Nanobody replacements against a helix-turn-helix transcriptional regulator

The target is a helix-turn-helix transcriptional regulator from Bacillaceae: MNSELFRFIRVSRRLTQREYAKMLVVSHGLVAQIEAGFKPLTSRTAEKVRLAFDLTDEELAEIKRVLKVVYTKAD
The starting nanobody, with both chains numbered sequentially from the first residue shown: EVQLVESGGGLVQPGGSLRLSCTTSTSGAVIAAIGWYRQAPGKQRELVASIGLLGRTTYADSMKGRFTISRDNARNTVFLEMNNLTTEDTAVYYCNAIALYSRGREEDYWGQGTQVTVSS

Co-folded model of the target and the binder:
């Protein structure tokens, strides 16, 4: 999981960064810094996301594929 | 760029049903979520239902069981089926899409709104 996928999961559920942080039991500042690219997404934080939203590896792989296709065309 | 076209509103009697449609078109962004909000006179706009890219749905608690959100990917269209309508459901209903661009830019796009009136 990378920072783009981390942000996508929040946005797709219509969560603010503060609401996301509450659900993940992390600080709002950590969420903001991960999404801005100032801090890496650790495996521990990534696992918190998977558990909080019951994400499967298949779902994550499909989201990654869609983001890659769309953003390669755009940029 | 995201464009939204809404349809399906109108006047119905209490207990009736309506289906709202929202057709989207986009370039350069992933549509992370599409949903319906409503705003009654004198009230704040509130989320009714939302559906994500892979079909995960969210409903406001008060709409659960009466309203169904769904999507037809072939037509890029999201539907809100509203059943057992009451006068409390009278509002302007807005389609909303959240677009996510590369480098993390998030933008909301709103339809013009469609009036739903439930009256005997």
């Amino acid at each position: 999981m990378n920072s783009e996928l981390f942000r996508f999961i929040r946005v797709s559920r219509r969560l603010t960064q503060r609401e996301y942080a509450k659900m993940l039991v992390v600080s709002h500042g950590l969420v903001a810094q991960i999404e801005a690219g100032f801090k890496p997404l650790t495996s521990r934080t990534a696992e918190k996301v998977r558990l909080a939203f019951d994400l499967t590896d298949e779902e994550l792989a499909e989201i990654k594929r869609v983001l890659k296709v769309v953003y390669t065309k755009a940029d | 760029e995201v464009q939204l076209v809404e349809s399906g509103g109108g006047l119905v009697q209490p207990g009736g049903s309506l289906r709202l449609s929202c057709t989207t078109s986009t370039s350069g962004a992933v549509i992370a979520a599409i949903g319906w909000y409503r705003q009654a006179p004198g009230k704040q706009r509130e989320l009714v239902a939302s559906i994500g890219l892979l079909g995960r749905t969210t409903y406001a608690d008060s709409m659960k069981g009466r309203f169904t959100i769904s999507r037809d990917n072939a037509r890029n269209t999201v539907f809100l089926e509203m059943n057992n309508l009451t006068t409390e459901d009278t509002a302007v209903y807005y389609c909303n899409a959240i677009a996510l661009y590369s480098r993390g830019r998030e933008e909301d796009y709103w339809g013009q709104g469609t009036q739903v009136t439930v009256s005997s």
The structures and the changes in binding all come from a computational model that scores predicted interfaces; nothing here has been measured.

How does the pair Leu100→Phe and Ser102→Pro, both in CDR3, change binding to the target when made in the starting design, our first reference? Together they are predicted to improve it, so both are carried forward. Leu100 packs on the target's Arg7 and Phe8, and its backbone hydrogen-bonds to Tyr71. Phe100 gives up that hydrogen bond but adds packing on Val11 and Leu67. Pro102 rests on Tyr71, as Ser102 did. The larger aromatic ring probably suits this greasy patch, though the step doesn't separate the two replacements.

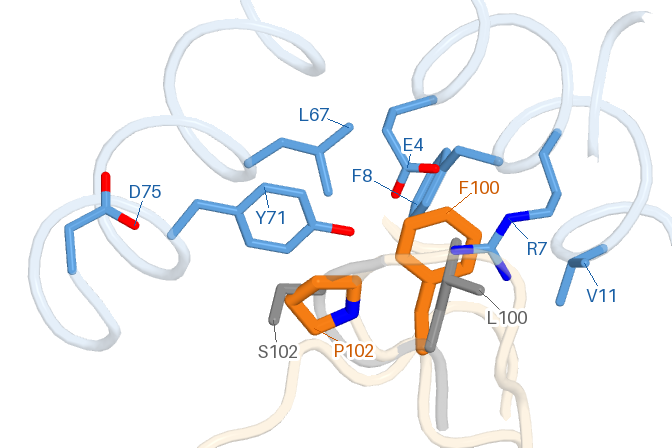
Close-up of Leu100→Phe and Ser102→Pro, with the old side chains in gray, the new ones in orange and target residues including Arg7, Phe8, Val11, Leu67 and Tyr71 in blue. Here and below, any dashes link polar atoms that lie close in one sampled model; some don't hold up in repeat predictions, and the text doesn't count them.

If we make Tyr101→Arg, next door in CDR3, do we lose affinity? No, the model expects affinity to stay about level, and the reference stays as it was. Tyr101 contributes a hydrogen bond from its backbone to the target's Arg7, and Arg101 makes the same one. Since that contact doesn't come from the side chain, swapping the side chain may matter little here. The binder's Arg105 does lose its own backbone hydrogen bond to Arg7, at no clear predicted cost.

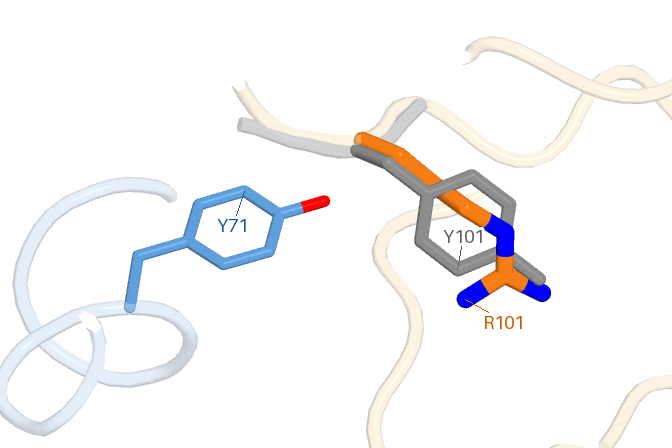
Close-up of Tyr101→Arg beside the target's Tyr71.

Could Leu54→Met in CDR2 and Glu106→Leu in CDR3 together strengthen the binder's hold on the target? No, they are predicted to weaken it severely, and neither is kept. In the reference, Leu54 packs on the target's Glu59, Glu62 and Ile63, while Glu106 forms salt bridges with Arg7 and Arg10 and packs on Val11. With both replaced, the model can't place the binder with confidence, so there are no new contacts to read. Leucine can't form the salt bridges, which may contribute, but Met54 could equally be at fault.

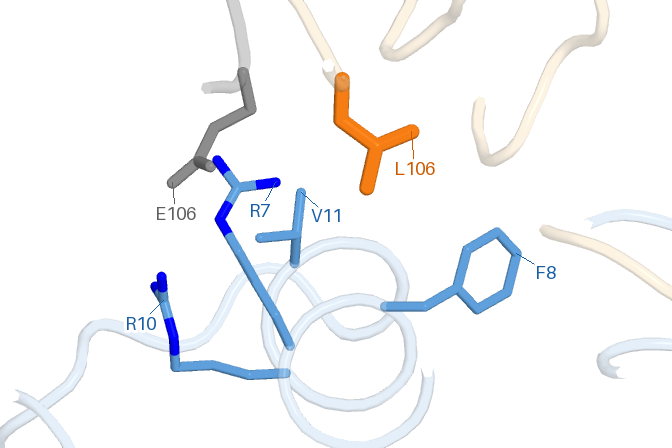
Close-up of Glu106→Leu, with the target's Arg7, Phe8, Arg10 and Val11.

Is the pair Ala29→Ile in CDR1 and Leu53→Phe in CDR2 an upgrade over the reference for binding? Yes, a predicted upgrade, and both become part of the reference. Leu53 packs on the target's Phe8 and Val66; Phe53 keeps those and reaches Glu62 and Ile63 as well. Ala29 has only a slight contact with Val70, and Ile29 has no steady contact at all. The visible gain is therefore at position 53, where a broad ring plausibly covers more of the hydrophobic surface, but the two replacements are not tested apart.

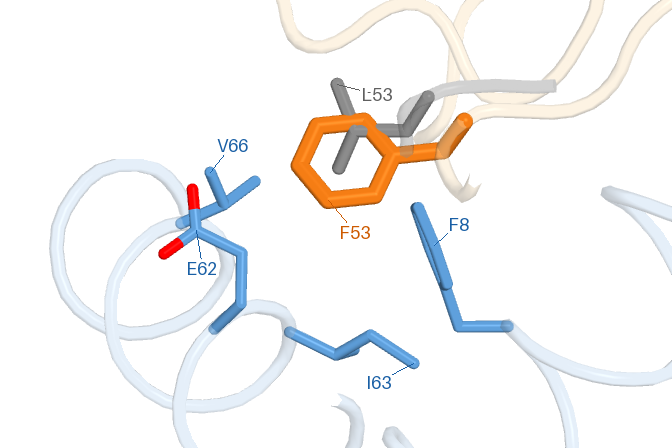
Close-up of Leu53→Phe, with the target's Phe8, Glu62, Ile63 and Val66.

How does Ile98→Phe, in CDR3, change binding to the target? It is predicted to weaken it, so Ile98 stays. Both side chains pack on the target's Val11 and Arg14, so the difference lies around them. Among the binder's other residues, Ala33 loses its packing on Ser12, Leu47 its packing on Arg14, and Ser50 its hydrogen bond to Arg14. Asp108 gains a salt bridge with Arg14, which doesn't appear to compensate. The likely reason is that the bulkier ring pushes its neighbors out of place.

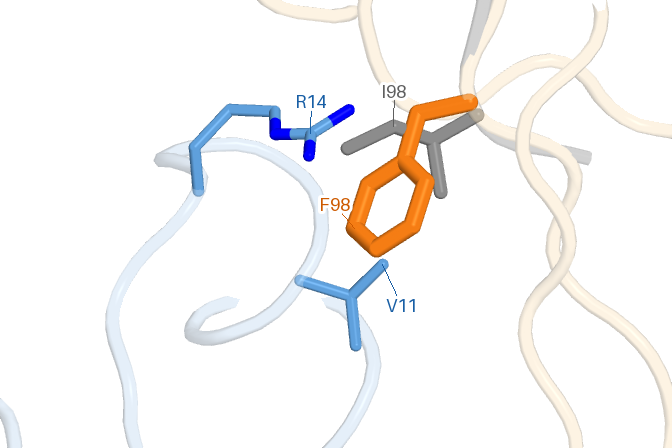
Close-up of Ile98→Phe, with the target's Val11 and Arg14.

If we make Arg56→Asn in CDR2 and Phe100→Leu in CDR3, do we lose affinity? No, it is predicted to hold about level, and the reference is unchanged. Arg56 forms a salt bridge with the target's Glu59 and its side chain hydrogen-bonds to the backbone of Phe53 and Asp54, though it lies near the like-charged Arg13. Asn56 instead hydrogen-bonds to the backbone of Ser12 and packs on Arg13. Leu100 loses Val11 and Leu67 but regains the backbone hydrogen bond to Tyr71, and the binder's Val30 now meets Leu67 and Tyr71. These gains and losses may roughly cancel.

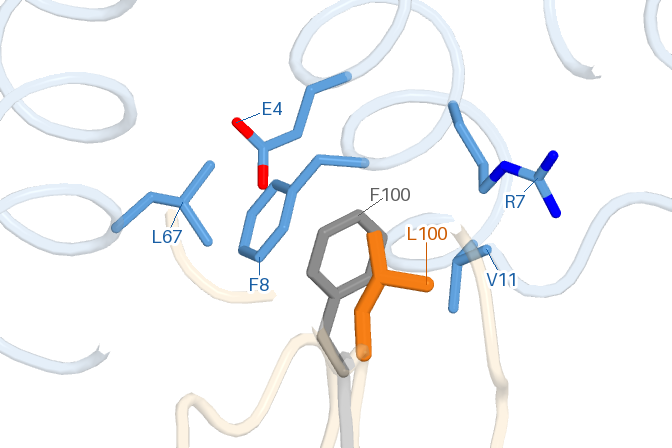
Close-up of Phe100→Leu, with the target's Glu4, Arg7, Phe8, Val11 and Leu67.

Could Glu106→Ile, in CDR3, boost the binder's affinity for the target? Yes, the prediction is a clear improvement, and Ile106 joins the reference. Glu106 gives up its salt bridges with the target's Arg7 and Arg10; Ile106 packs on Val11, as before, and on Arg7. Elsewhere, the binder's Val30 gains packing on Leu67 and both packing and a backbone hydrogen bond to Tyr71. A hydrophobic side chain against Val11 seems to be worth more here than the charge pairs. The earlier failure with Leu106 doesn't contradict this, because Met54 came with it.

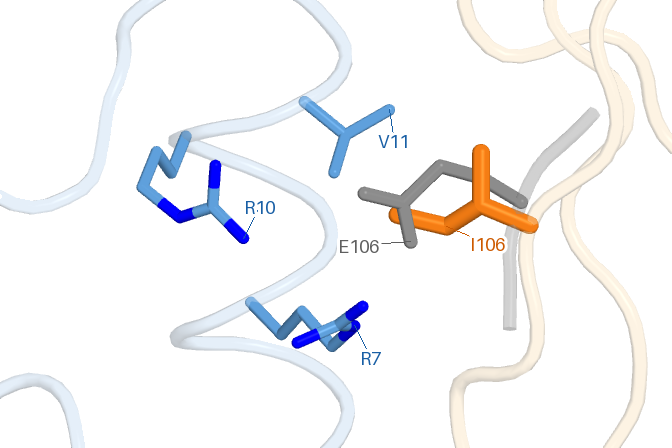
Close-up of Glu106→Ile, with the target's Arg7, Arg10 and Val11.

Is the pair Leu54→Phe in CDR2 and Ile98→Val in CDR3 an upgrade over the reference? No, it is a predicted downgrade, and neither is kept. Phe54 holds the contacts Leu54 has with the target's Glu59 and Ile63, and adds Glu62. Val98 still packs on Val11 but no longer on Arg14, and the binder's Leu47 loses Arg14 too. The shorter valine probably reaches less far, although the step can't show which replacement does the harm.

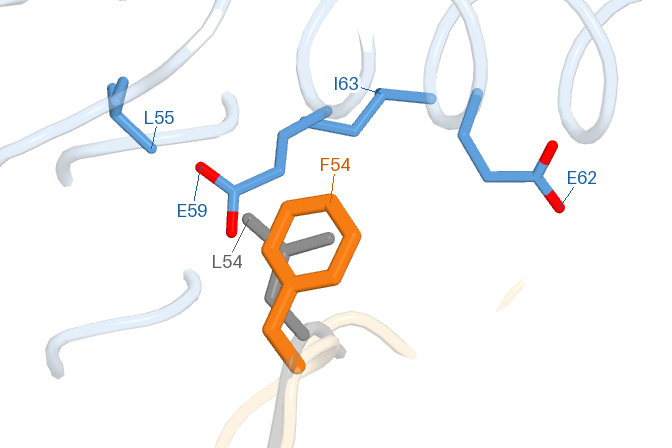
Close-up of Leu54→Phe, with the target's Leu55, Glu59, Glu62 and Ile63.

How do Val30→Ala in CDR1 and Tyr101→Leu in CDR3 change binding to the target? Together they are predicted to weaken it greatly, so both are dropped. Val30 packs on the target's Phe8, Leu67, Val70 and Tyr71, with a backbone hydrogen bond to Tyr71; Ala30 packs only on Val66. At position 101 the contacts are slight both before and after. Small gains by the binder's Ala32, Phe53 and Pro102 don't make up the difference. Alanine is probably too small to cover this patch, but Leu101 may share the blame.

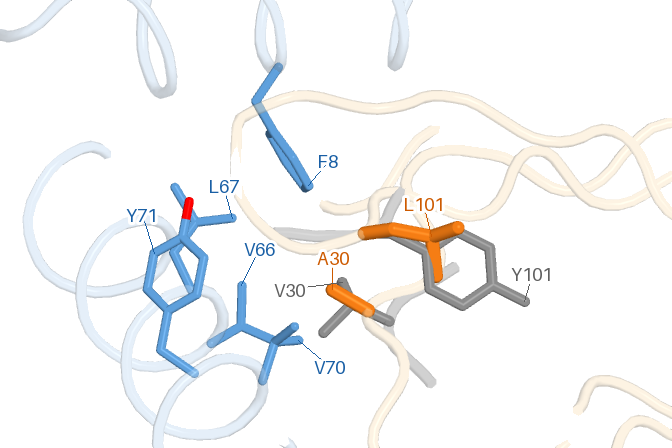
Close-up of Val30→Ala and Tyr101→Leu, with the target's Phe8, Val66, Leu67, Val70 and Tyr71.

If we make Arg103→Tyr, in CDR3, do we lose affinity? Yes, affinity is predicted to fall, and Arg103 stays. Its backbone hydrogen-bonds to the target's Glu4, and Tyr103 keeps that bond. The only listed loss is the packing of the binder's Phe100 on Val11. The contacts explain the result only in part; losing a positive charge near the acidic Glu4 may also count.

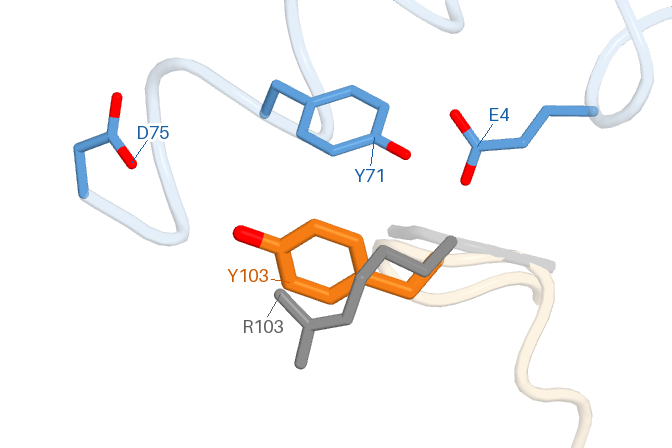
Close-up of Arg103→Tyr, with the target's Glu4, Tyr71 and Asp75.

Could Arg56→Asp in CDR2 and Pro102→Trp in CDR3 together raise the binder's affinity for the target? No, a severe loss is predicted, and the reference stands. Arg56 pairs with the target's Glu59, packs on Arg13 and hydrogen-bonds through its side chain to the backbone of Phe53 and Asp54. Pro102 packs on Tyr71. The model finds no dependable placement for the double variant, so its contacts are unknown. Asp56 would put a negative charge where Arg56 had been pairing with Glu59, a plausible source of repulsion, but Trp102 can't be cleared.

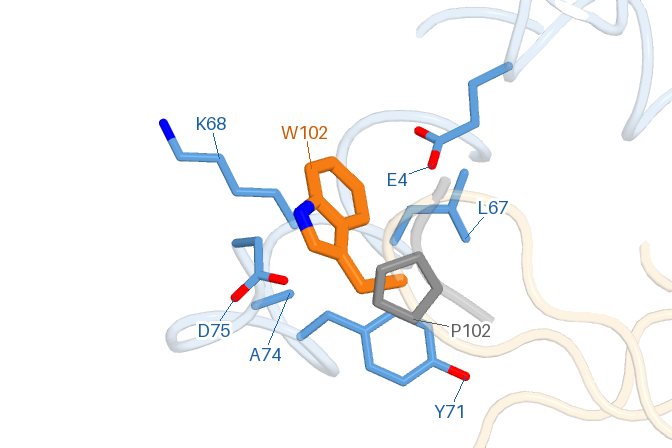
Close-up of Pro102→Trp laid onto the earlier design's pose, with the target's Glu4, Leu67, Lys68, Tyr71, Ala74 and Asp75.

Is the pair Phe53→Leu in CDR2 and Asn96→Ile in CDR3 an upgrade over the reference? No, it is a large predicted downgrade, and both are rejected. Phe53 packs on the target's Phe8, Ile63 and Val66. Asn96 hydrogen-bonds to Arg14 through both its backbone and its side chain. Again the model settles on no reliable pose. Isoleucine's side chain can't hydrogen-bond to Arg14, which may matter, yet the step doesn't isolate either replacement.

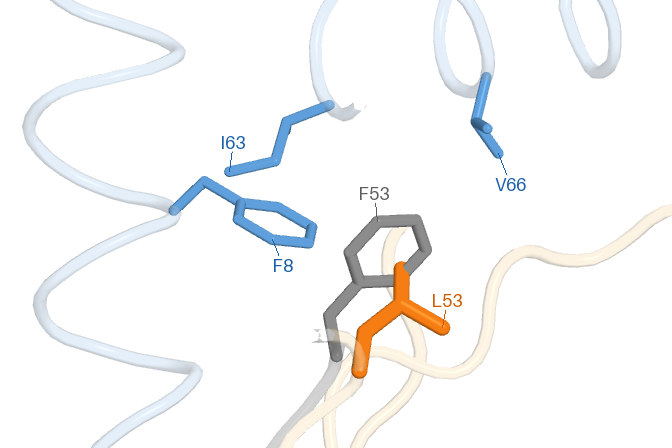
Close-up of Phe53→Leu laid onto the earlier design's pose, with the target's Phe8, Ile63 and Val66.

How do Gly35→Asp in CDR1 and Leu54→Trp in CDR2 change binding to the target? They are predicted to weaken it greatly, so neither goes forward. On paper they add contacts: Asp35 forms a salt bridge with the target's Arg14, which Gly35 only grazes, and Trp54 spreads over Phe8, Ile9, Leu55, Glu59 and Ile63. But the binder's Leu47 and Ser50 lose their contacts with Arg14, and Ala33 loses Ser12. Perhaps the new charge draws Arg14 away from its other partners; Trp54's share is unknown.

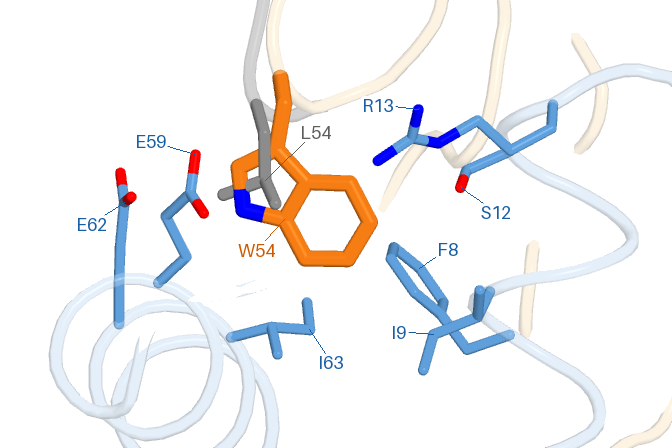
Close-up of Leu54→Trp, with target residues including Phe8, Ile9, Glu59, Glu62 and Ile63.

If we make Gly35→Glu in CDR1 and Ile98→Glu in CDR3, do we lose affinity? Yes, heavily, by prediction, and the reference stays put. Gly35 has only a slight contact with the target's Arg14, while Ile98 packs on Val11 and Arg14. The model is not confident of any pose for the variant. A charged Glu98 is probably a poor partner for the hydrophobic Val11, even with Arg14 close by, but the effect of Glu35 can't be separated.

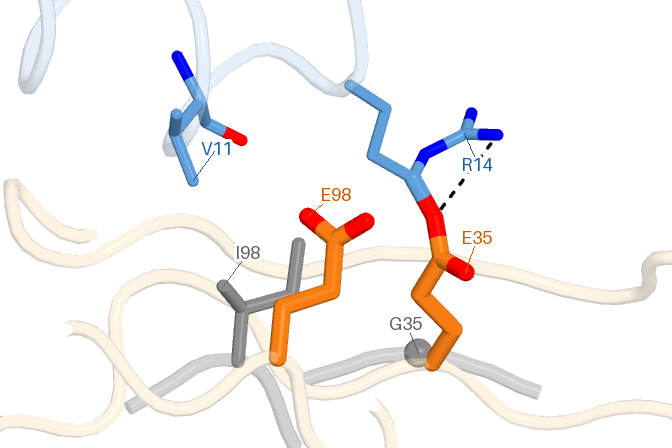
Close-up of Ile98→Glu and Gly35→Glu, with the target's Val11 and Arg14.

Could Arg56→Gly in CDR2 and Phe100→Leu in CDR3 together boost the binder's affinity for the target? No, they are predicted to reduce it greatly, and both are set aside. Gly56 merely grazes the target's Arg13, and the salt bridge with Glu59 is gone. Phe100 packs on Glu4, Arg7, Phe8, Val11 and Leu67 and has a backbone hydrogen bond to Tyr71; Leu100 keeps only Phe8. The binder's Val30 also loses Leu67 and Tyr71. Leu100 held level beside Asn56 in an earlier reference, so glycine's lack of a side chain may be part of the problem.

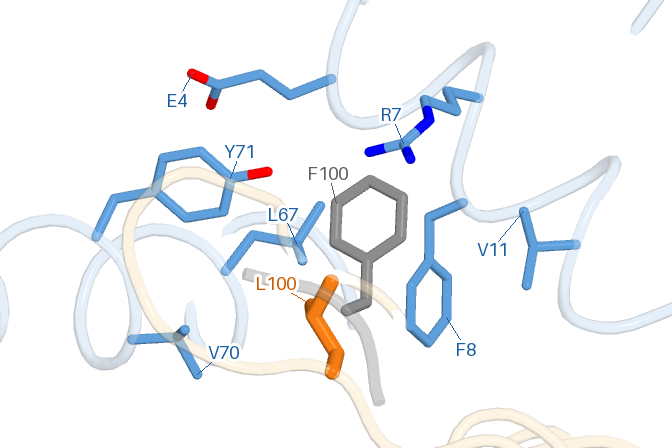
Close-up of Phe100→Leu, with target residues including Glu4, Arg7, Phe8, Val11, Leu67 and Tyr71.

Is Asn96→Asp, in CDR3, an upgrade over the reference? No, it is a predicted sideways move, and Asn96 stays. The backbone hydrogen bond to the target's Arg14 remains, and a salt bridge replaces the one made by the side chain. Asp96 is a natural charge partner for Arg14, but the binder's Leu47 loses its packing there and Phe100 loses Val11, which may offset the benefit.

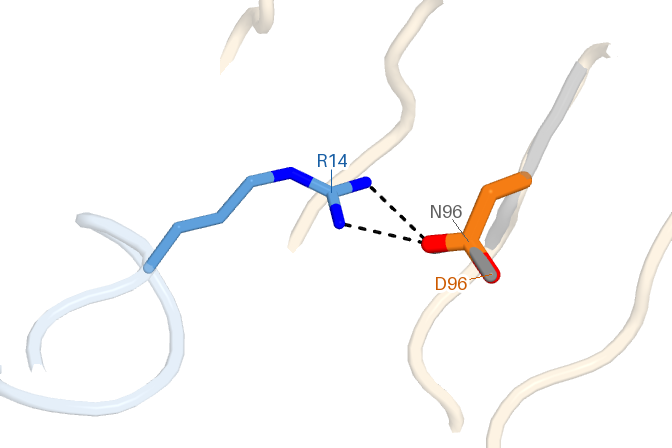
Close-up of Asn96→Asp beside the target's Arg14.

How does Phe53→Ala, in CDR2, change binding to the target? It is predicted to weaken it, so Phe53 stays. Ala53 keeps the target's Phe8 but loses Ile63 and Val66. The binder's Val30 picks up Val66 and Leu54 picks up Glu62, without making good the loss. With only this position changed, the drop points to the value of Phe53's bulk.

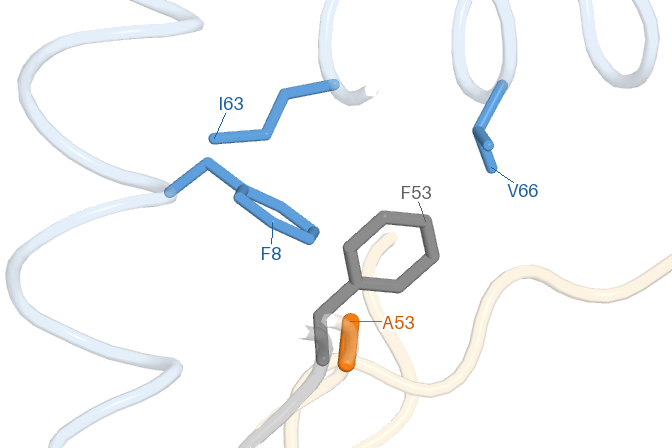
Close-up of Phe53→Ala, with the target's Phe8, Ile63 and Val66.

If we make Ala32→Asn in CDR1 and Tyr101→Trp in CDR3, do we lose affinity? Yes, a large loss is predicted, and neither is adopted. Yet the contact list grows: Asn32 hydrogen-bonds through its side chain to the backbone of the target's Phe8 and Ser12 and adds packing on Val11, and Trp101 packs on Tyr71. The contacts don't explain the fall, and the step can't say which replacement causes it.

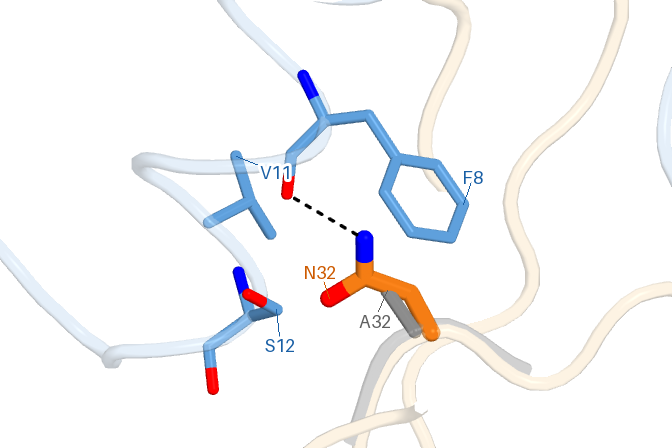
Close-up of Ala32→Asn, with the target's Phe8, Val11 and Ser12.

Could Gly52→Ala in CDR2 and Gly104→Leu in CDR3 together boost the binder's affinity for the target? No, they are predicted to lower it, and the reference keeps both glycines. Ala52 packs on the target's Ser12, and Leu104 packs on Glu4 and Arg7 while keeping the backbone hydrogen bond to Arg7. The binder's Arg103, however, loses its backbone hydrogen bond to Glu4. Side chains added where glycine had none may disturb the loops.

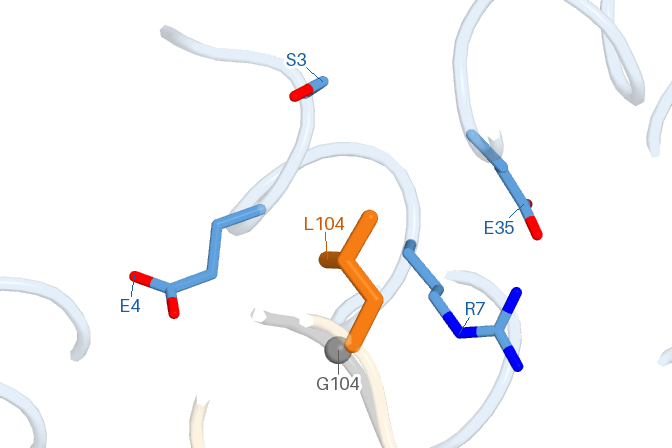
Close-up of Gly104→Leu, with the target's Ser3, Glu4, Arg7 and Glu35.

The best design overall is therefore the one reached with Ile106. It carries Ile29, Phe53, Phe100, Pro102 and Ile106, and is predicted to bind far better than the starting nanobody: EVQLVESGGGLVQPGGSLRLSCTTSTSGIVIAAIGWYRQAPGKQRELVASIGFLGRTTYADSMKGRFTISRDNARNTVFLEMNNLTTEDTAVYYCNAIAFYPRGRIEDYWGQGTQVTVSS

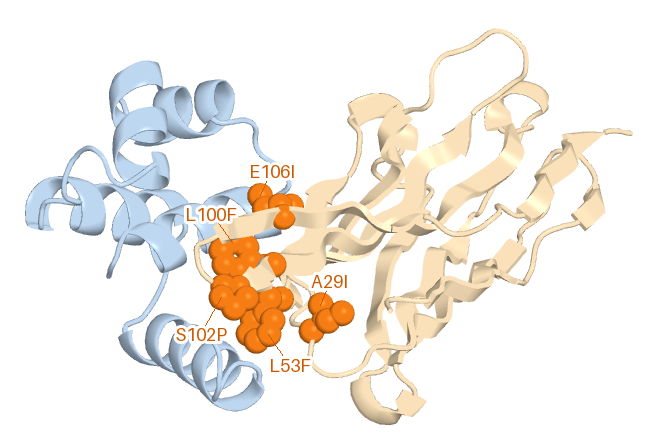
The whole final complex, with the target in pale blue, the binder in pale orange and the side chains that differ from the start as orange spheres.

What does this target want from a binder? The predictions favor hydrophobic side chains over the patch formed by Phe8, Val11, Ile63, Val66, Leu67 and Tyr71. Phe53 has the firmest support, since cutting it to alanine alone costs binding. Ile106 also earned its place alone. Phe100 looks useful but less certain: it arrived with Pro102, and Leu100 held level once. Val30 appears to matter too, though it was only tested in a pair.

Size needs care. At position 98, isoleucine is favored over phenylalanine, while valine and glutamate fared badly only in pairs. Leu54 is best left alone for now, as Met, Phe and Trp all came with losses, each alongside another change.

Around Arg14, the predictions favor a polar or acidic residue at position 96, where Asn and Asp come out level. Arg56, facing Glu59, is worth keeping: Asn was tolerated in one pair, whereas Asp and Gly appeared in pairs that fell sharply. Keeping Arg103 is also favored. Avoid adding acidic groups at position 35 or side chains at glycines 52 and 104, with the caution that these were all tested in pairs. Above all, don't judge a replacement by its new contacts alone; several variants gained some and were still predicted to bind worse.